# Nanobody edits at the helices and N-terminal loop of a Streptomyces carrier domain

A phenylalanine at the end of a helix marks this site on a carrier domain-containing protein from Streptomyces. Beside it lie a second helix and a proline-rich N-terminal loop. All structures and binding outcomes here are computed predictions, and none comes from an assay.

Target: MTTLPPPSFEEQVATLLTTRFGIDKSDATPEATFSALELDSLAIVELSLALQEVFGVPVGEDELNAEHTIGDTAGIVAAKLGTSASGAGQEGTAG

Starting nanobody: EVQLVESGGGLVQPGGSLRLSCAASGRTANIALMAWFRQAPGQEREFVAGIWVIVETTLYADSVRGRFTNSRDNSKNTLYLQMNSLRAEDTAVYYCAAVRAGYYDYYYDPSYMEYWGQGTLVTVSS

In silico complex, binder last:
Amino acid sequence: MTTLPPPSFEEQVATLLTTRFGIDKSDATPEATFSALELDSLAIVELSLALQEVFGVPVGEDELNAEHTIGDTAGIVAAKLGTSASGAGQEGTAG
Amino acid sequence: EVQLVESGGGLVQPGGSLRLSCAASGRTANIALMAWFRQAPGQEREFVAGIWVIVETTLYADSVRGRFTNSRDNSKNTLYLQMNSLRAEDTAVYYCAAVRAGYYDYYYDPSYMEYWGQGTLVTVSS
């Protein structure tokens, strides 16, 4: 089998933070809270809008807060898409 | 809606190079994967190369790995396929394809692609 697994939602959320929000890649771990990343309330709202745009799922302003982590956020996105946050090793059965 | 328009196909000698372009327009913000497929006469469409948009991870079919390079220009919303060391068996119509977020199964299978371009012909012949 020569196929590669798709990227996890944790990888994708971390990449959005590093590329669009200026977060250092070394800081953008799944355990990092948004407060530890120094995102203020406006930045968290901007993140919710970016997630909605990029993933095509509604992410309300009240769904993210400073105590959430990158991992929490990936889980929220995955649940709204009906799939796993980590994604690795997924069965390739057509639905 | 998403529209995909391929360009850059043509006639080239074996060992030569071509660069294909796929311009995406419309509601492109939630595209998760952009990919190239090709179809030779009498054959089914086959996966050639792809890119996961957010993480920018590139994927290649074994038959083109090392010869083709997939890349994307965010500012133009354009996918490129640089094809080097072309061979007669690379002759095909090349299609750009895309799928939105939530479609992570079987990215190599054309039945899972949501959007298709009309194709651009590449002929590798002396």
């Amino acid at each position: 089998m020569t196929t590669l697994p798709p990227p996890s939602f944790e990888e994708q959320v971390a990449t959005l933070l590093t590329t669009r929000f200026g977060i250092d890649k070394s800081d953008a771990t799944p355990e990092a809270t948004f407060s530890a990343l120094e995102l203020d309330s406006l930045a968290i709202v901007e993140l919710s809008l970016a997630l909605q745009e990029v993933f095509g799922v509604p992410v309300g302003e009240d769904e993210l807060n400073a105590e959430h982590t990158i991992g929490d956020t990936a889980g929220i996105v995955a649940a709204k898409l009906g799939t796993s946050a980590s994604g690795a090793g997924q069965e390739g059965t057509a639905g | 809606e998403v529209q995909l328009v391929e360009s850059g196909g043509g006639l080239v000698q074996p060992g030569g190079s071509l660069r294909l372009s796929c311009a995406a327009s419309g509601r492109t913000a939630n595209i998760a994967l952009m990919a190239w497929f090709r179809q030779a006469p009498g054959q089914e469409r086959e996966f050639v190369a792809g890119i996961w948009v957010i993480v920018e991870t590139t994927l290649y079919a074994d038959s083109v790995r090392g010869r083709f390079t997939n890349s994307r220009d965010n500012s133009k919303n354009t996918l490129y396929l640089q094809m080097n060391s072309l061979r007669a068996e690379d002759t095909a119509v090349y299609y750009c394809a895309a799928v939105r977020a939530g479609y992570y199964d079987y990215y190599y299978d054309p039945s899972y692609m949501e959007y298709w371009g009309q194709g651009t012909l590449v002929t590798v012949s002396s």

Numbering is sequential along each chain and follows no antibody scheme. Initially, the binder's Ile54, in CDR2, sits between the helices, and its Ala101, in CDR3, meets target Phe55. Binder Trp52 and several CDR3 tyrosines line the N-terminal loop. Each mutant is made from the running best and compared with it.

## CDR3 and its surroundings

D105E/S111K/Y112V changes three CDR3 residues that have no steady contact with the target. The mutant is a better predicted binder and becomes the running best. Glu105 grazes target Pro6 and Ala88, while Lys111 and Val112 make no lasting contact. Added positive charge may suit this acidic target, but no edit can be credited individually.

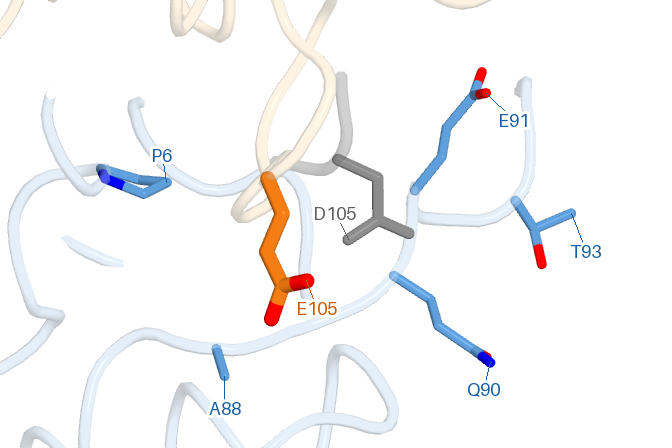
D105E near target Pro6, Ala88 and Glu91, with the old side chain gray, the new one orange and target residues blue. Dashes in these pictures mark polar contacts in a single prediction; the discussion ignores those that don't recur across predictions.

E114Q neutralizes a CDR3 glutamate that stays clear of the target. Predicted affinity rises, and the edit is kept. Gln114 makes no steady contact either, but binder Asn30 now reaches target Phe55 and Gly56, and binder Tyr107 rests on Thr3. Less repulsion from the acidic target is a plausible cause.

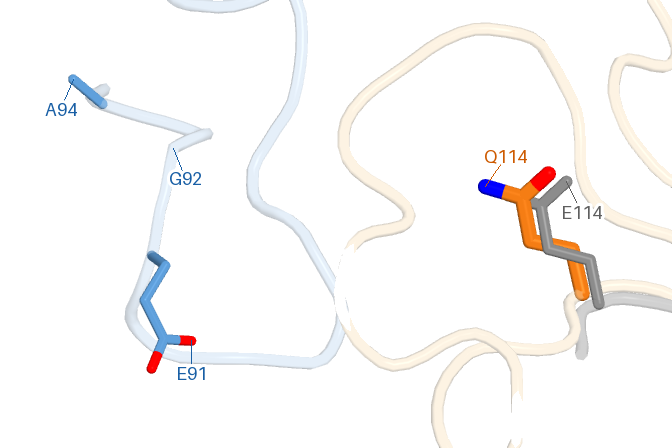
E114Q with target Glu91, Gly92 and Ala94.

Y104E/Y107L replaces two CDR3 tyrosines: Tyr104 lies against target Pro6, and Tyr107 touches Thr3 and hydrogen-bonds to the Leu4 backbone. The modelled interaction gets much weaker, and the pair is dropped. No reliable pose emerges. A charge beside the proline or the loss of Tyr107's contacts could be responsible.

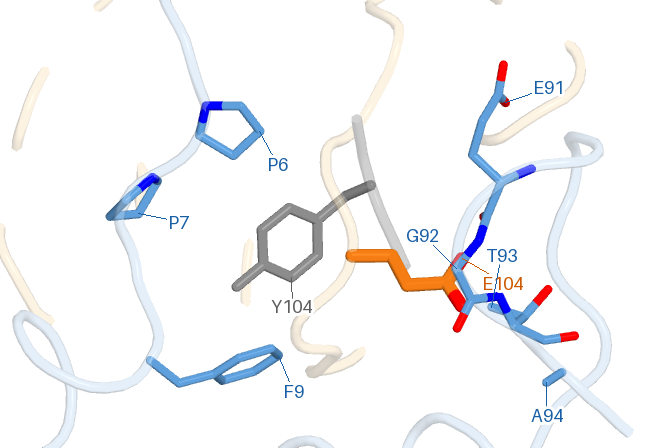
Y104E laid onto the earlier pose, near target Pro6, Pro7 and Phe9.

## CDR2 and CDR3 along the N-terminal loop and helices

T58P puts proline in place of a CDR2 threonine with no stable target contact. Predicted affinity is essentially unchanged, so the running best stays. Pro58 also sits apart from the target, and binder Tyr107 loses its packing on Thr3. The loop appears to tolerate the more rigid residue.

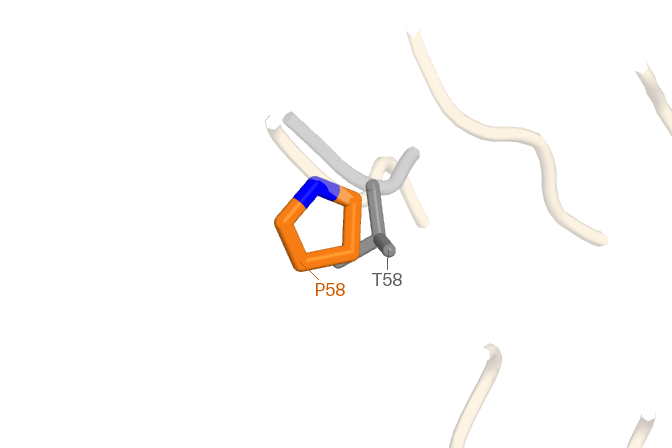
T58P, with no target residue close enough to be drawn.

V55L/Y103L/E105Y alters binder Val55, which meets target Pro7, Glu11 and Gln12; Tyr103, which touches Thr93; and Glu105, which lies near the like-charged Glu91. This is a far poorer predicted binder and is discarded. Its placement is uncertain. Any relief of repulsion may be outweighed by crowding at position 55 or loss of the ring at 103.

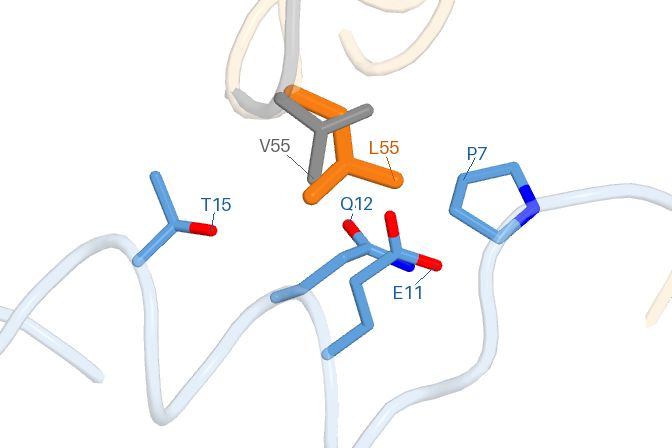
V55L laid onto the earlier pose, with target Pro7, Glu11, Gln12 and Thr15.

In Y103H/V112W, binder Tyr103 starts against target Thr93, whereas Val112 has no steady partner. Predicted affinity falls sharply, and neither edit is retained. The model finds no convincing pose. Histidine offers less hydrophobic surface, and a bulky tryptophan might reshape CDR3, but the effects cannot be separated.

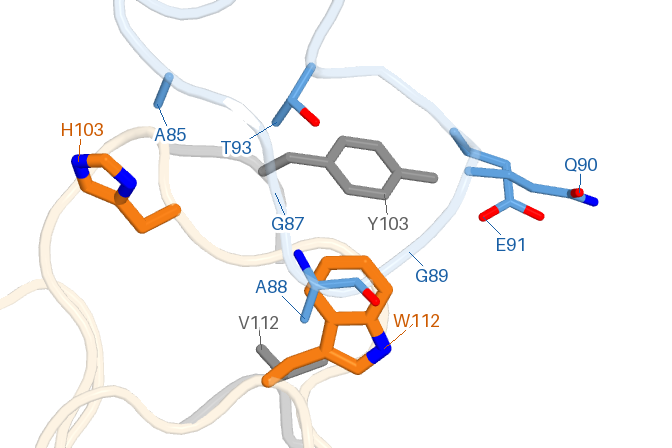
Y103H/V112W laid onto the earlier pose, near target Ala88, Glu91 and Thr93.

N30F/Y104R changes CDR1's Asn30, which lies on target Val54, Phe55 and Gly56, and CDR3's Tyr104, on Pro6. The modelled interaction weakens greatly, and the mutant is set aside. With no dependable pose, the cause is open: phenylalanine may crowd the helix end, or arginine may be a poor partner for proline.

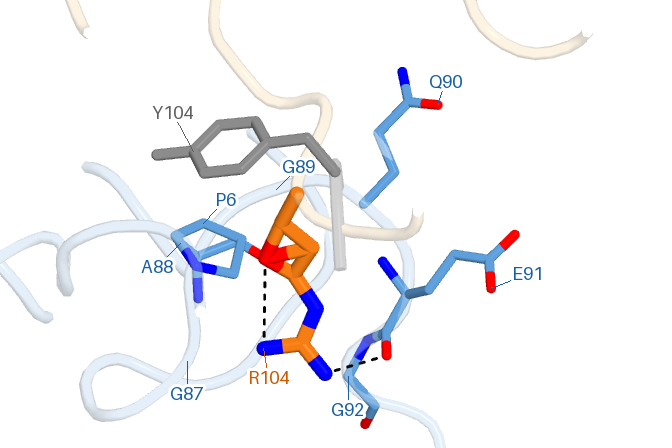
Y104R with target Pro6, Gln90 and Glu91.

W52E/I54L edits CDR2, where Trp52 covers target Pro6 and Pro7, and Ile54 nestles among Gln12, Thr15, Leu16, Val54 and Phe55. A much poorer predicted binder results and is not kept. It lacks a well-defined pose. Aromatic rings stack well on prolines, which glutamate cannot do, though the leucine may also contribute.

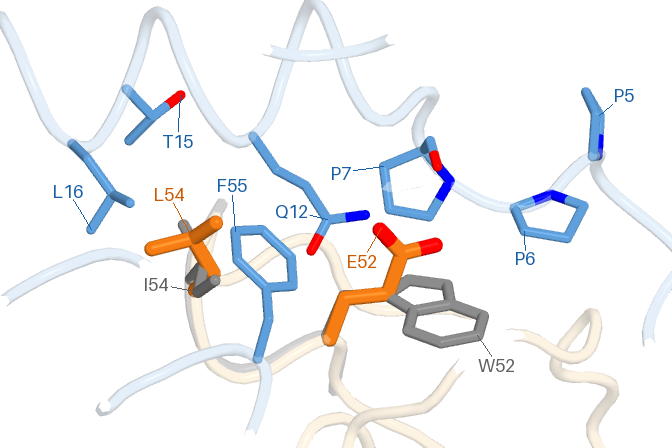
W52E/I54L laid onto the earlier pose, with target Pro6, Pro7, Gln12 and Phe55.

I54V/G102S/Y107T shortens binder Ile54 between the helices, adds a side chain at Gly102, which brushes target Phe9 and Leu81, and replaces Tyr107 at Thr3 and Leu4. Predicted affinity drops steeply, leaving the running best in place. The nanobody cannot be positioned with confidence. Lost packing at 54 or 107 and crowding at 102 are all possible.

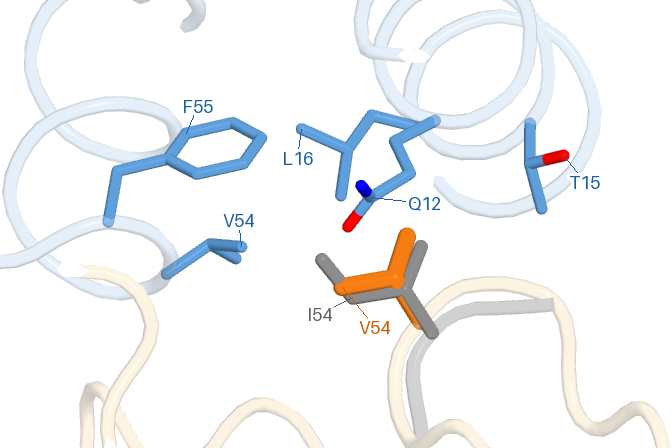
I54V with target Gln12, Thr15, Leu16, Val54 and Phe55.

I54Y/Y104R puts a ring in place of binder Ile54, between the helices, and a charge in place of Tyr104, on target Pro6. The modelled interaction is far weaker, and both edits are abandoned. No trustworthy pose is found. Tyrosine may be too large for this recess, although Y104R has now appeared in two poor mutants.

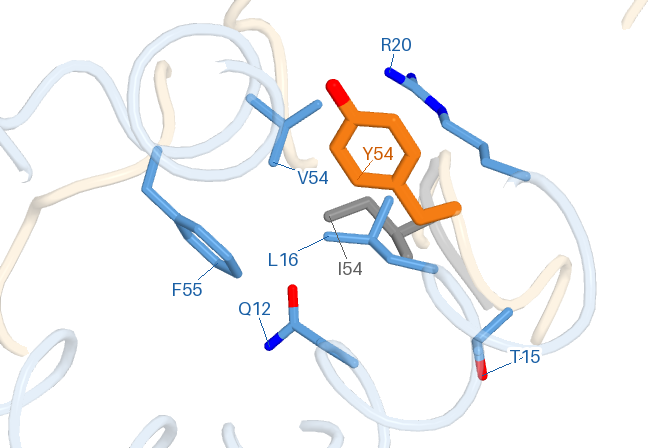
I54Y laid onto the earlier pose, with target Thr15, Leu16, Arg20 and Phe55.

T58P/Y104I combines proline at the binder's noncontacting Thr58 with replacement of Tyr104, on target Pro6. Predicted affinity rises, making this the running best. Pro58 skims target Leu4, and Ile104 only lightly meets Pro6. Binder Tyr103 gains packing on Phe9, while Tyr107 loses it on Thr3. Since T58P alone was neutral, the gain probably comes from Y104I, alone or with the proline. A smaller nonpolar residue may let the neighboring Tyr103 settle against Phe9.

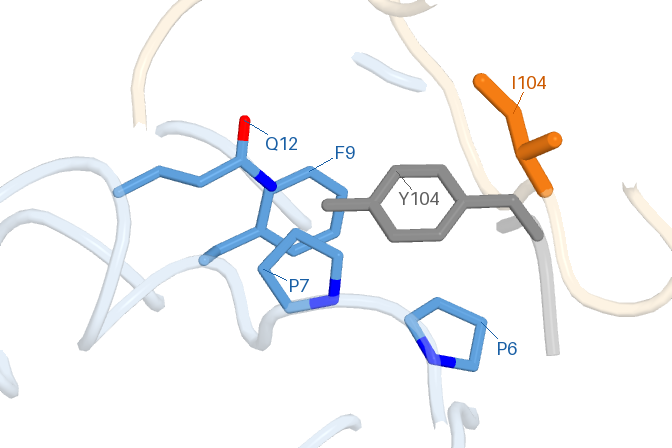
Y104I with target Pro6, Pro7, Phe9 and Gln12.

## The helical face and its rim

I54L on its own changes the branching of the binder residue that touches target Gln12, Thr15, Leu16, Val54 and Phe55. The mutant is a poorer predicted binder, so isoleucine stays. Leu54 keeps Gln12 and Thr15 but loses the hydrophobic Leu16, Val54 and Phe55, and binder Tyr103 leaves Phe9. As the two side chains are isomers, shape seems to matter here.

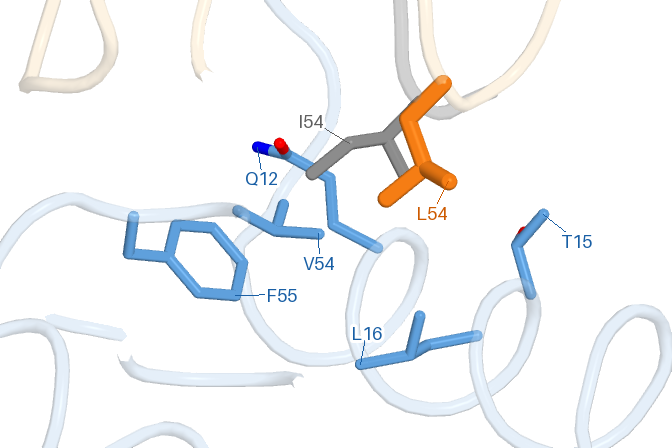
I54L with target Gln12, Thr15, Leu16, Val54 and Phe55.

N30Y/W52F/I104L alters binder Asn30, against target Val54, Phe55 and Gly56; Trp52, on Pro6 and Pro7; and Ile104, just touching Pro6. Predicted affinity falls a long way, and the edits are discarded. The pose is unresolved. A ring at 30 may again crowd the helix end, or the smaller ring at 52 may cover the prolines less well.

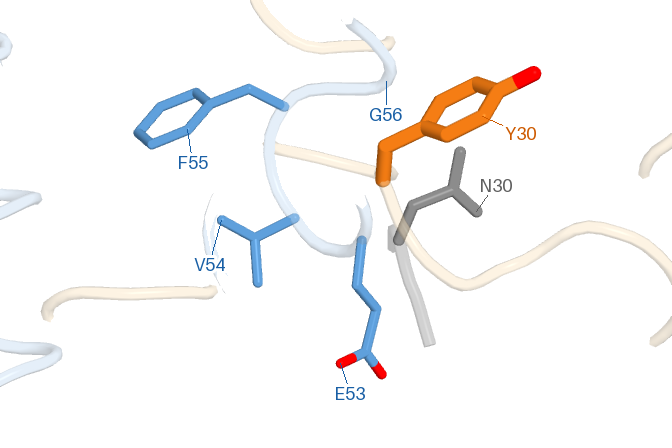
N30Y with target Glu53, Val54, Phe55 and Gly56.

G102I places a branched side chain at the CDR3 glycine that grazes target Phe9 and Leu81. The modelled interaction gets much weaker, and glycine is retained. No credible pose remains. Despite the hydrophobic neighbors, there may be no room for a side chain.

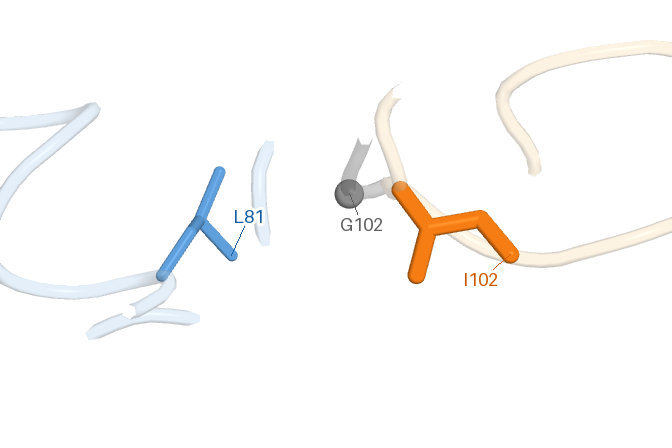
G102I beside target Leu81.

G102M gives the same binder glycine, near target Phe9 and Leu81, a flexible, unbranched side chain. This too is a far poorer predicted binder and is dropped. Its pose is again uncertain, suggesting that branching is not the whole problem. Space may be tight, or the loop may need a backbone conformation that favors glycine.

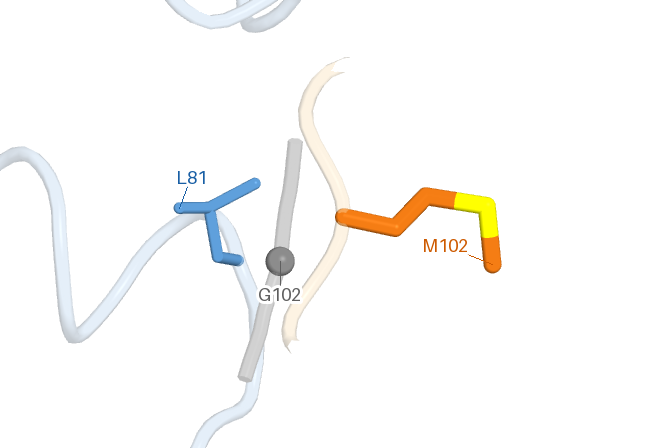
G102M beside target Leu81.

I54L/E56D/M113F changes binder Ile54, between the helices, along with Glu56 in CDR2 and Met113 in CDR3, neither of which steadily touches the target. Predicted affinity falls heavily, and the running best stands. The pose shifts, with Leu54 holding only target Gln12 and Thr15, and Asp56 and Phe113 making no stable contact. The loss exceeds that of I54L alone, so the other edits may disturb the loops indirectly.

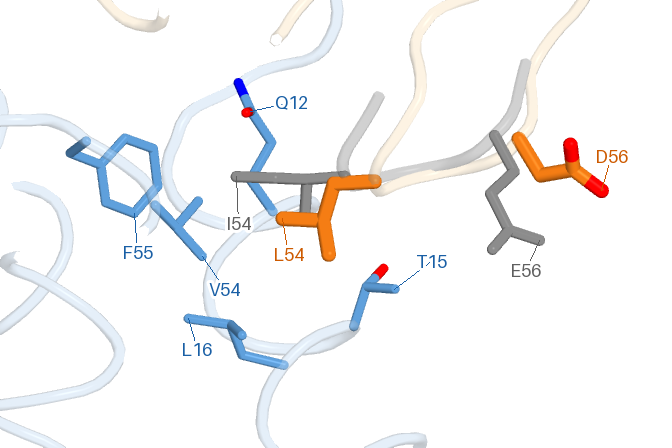
I54L/E56D with target Gln12, Thr15, Leu16, Val54 and Phe55.

E105D restores the original aspartate where binder Glu105 brushes target Pro6. The modelled interaction stays about the same, and Glu105 is kept. Asp105 makes the same light contact, so the length of this acidic side chain seems unimportant.

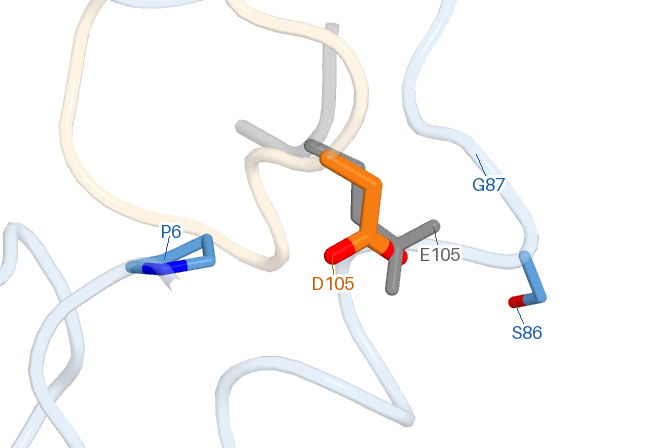
E105D with target Pro6, Ser86 and Gly87.

## The assembled interface

The best design overall carries T58P/Y104I/D105E/S111K/Y112V/E114Q. It is a far better predicted binder than the start, with a confidently modelled interface.

Final nanobody: EVQLVESGGGLVQPGGSLRLSCAASGRTANIALMAWFRQAPGQEREFVAGIWVIVETPLYADSVRGRFTNSRDNSKNTLYLQMNSLRAEDTAVYYCAAVRAGYIEYYYDPKVMQYWGQGTLVTVSS

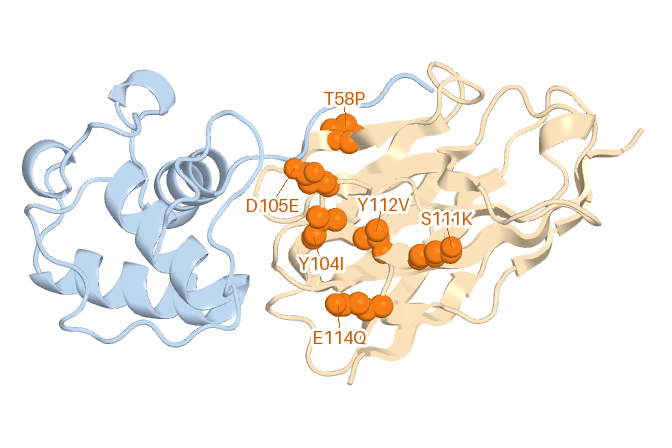
The whole final complex, with the target pale blue, the binder pale orange and side chains that differ from the start as orange spheres.

On the helical face, the predictions favor binder Ile54 against target Leu16, Val54 and Phe55, where even leucine fits less well. Around it, binder Ala29, Asn30 and Ala101 meet the helix end, and Val55 covers target Pro7, Glu11 and Gln12. CDR3 does best with glycine at 102, tyrosine at 103 against target Phe9, Ala78 and Thr83, and a compact nonpolar isoleucine at 104.

Along the N-terminal loop, the favored design keeps aromatic side chains: Trp52 on the target's prolines, Tyr107 hydrogen-bonded to its Leu4 backbone, and Tyr108 on its Met1 and Thr3. Binder Leu59 meets Leu4, while the framework adds Phe47 on Met1 and Asp62 hydrogen-bonded to Thr2. Away from the contacts, the predictions favor a neutral residue over glutamate at binder position 114.

They argue most directly against leucine at binder position 54 and bulky side chains at 102. Rings at 30, charges at 104 and replacements of Trp52, Val55, Tyr103 or Tyr107 also look unfavorable, though these were seen only alongside other edits.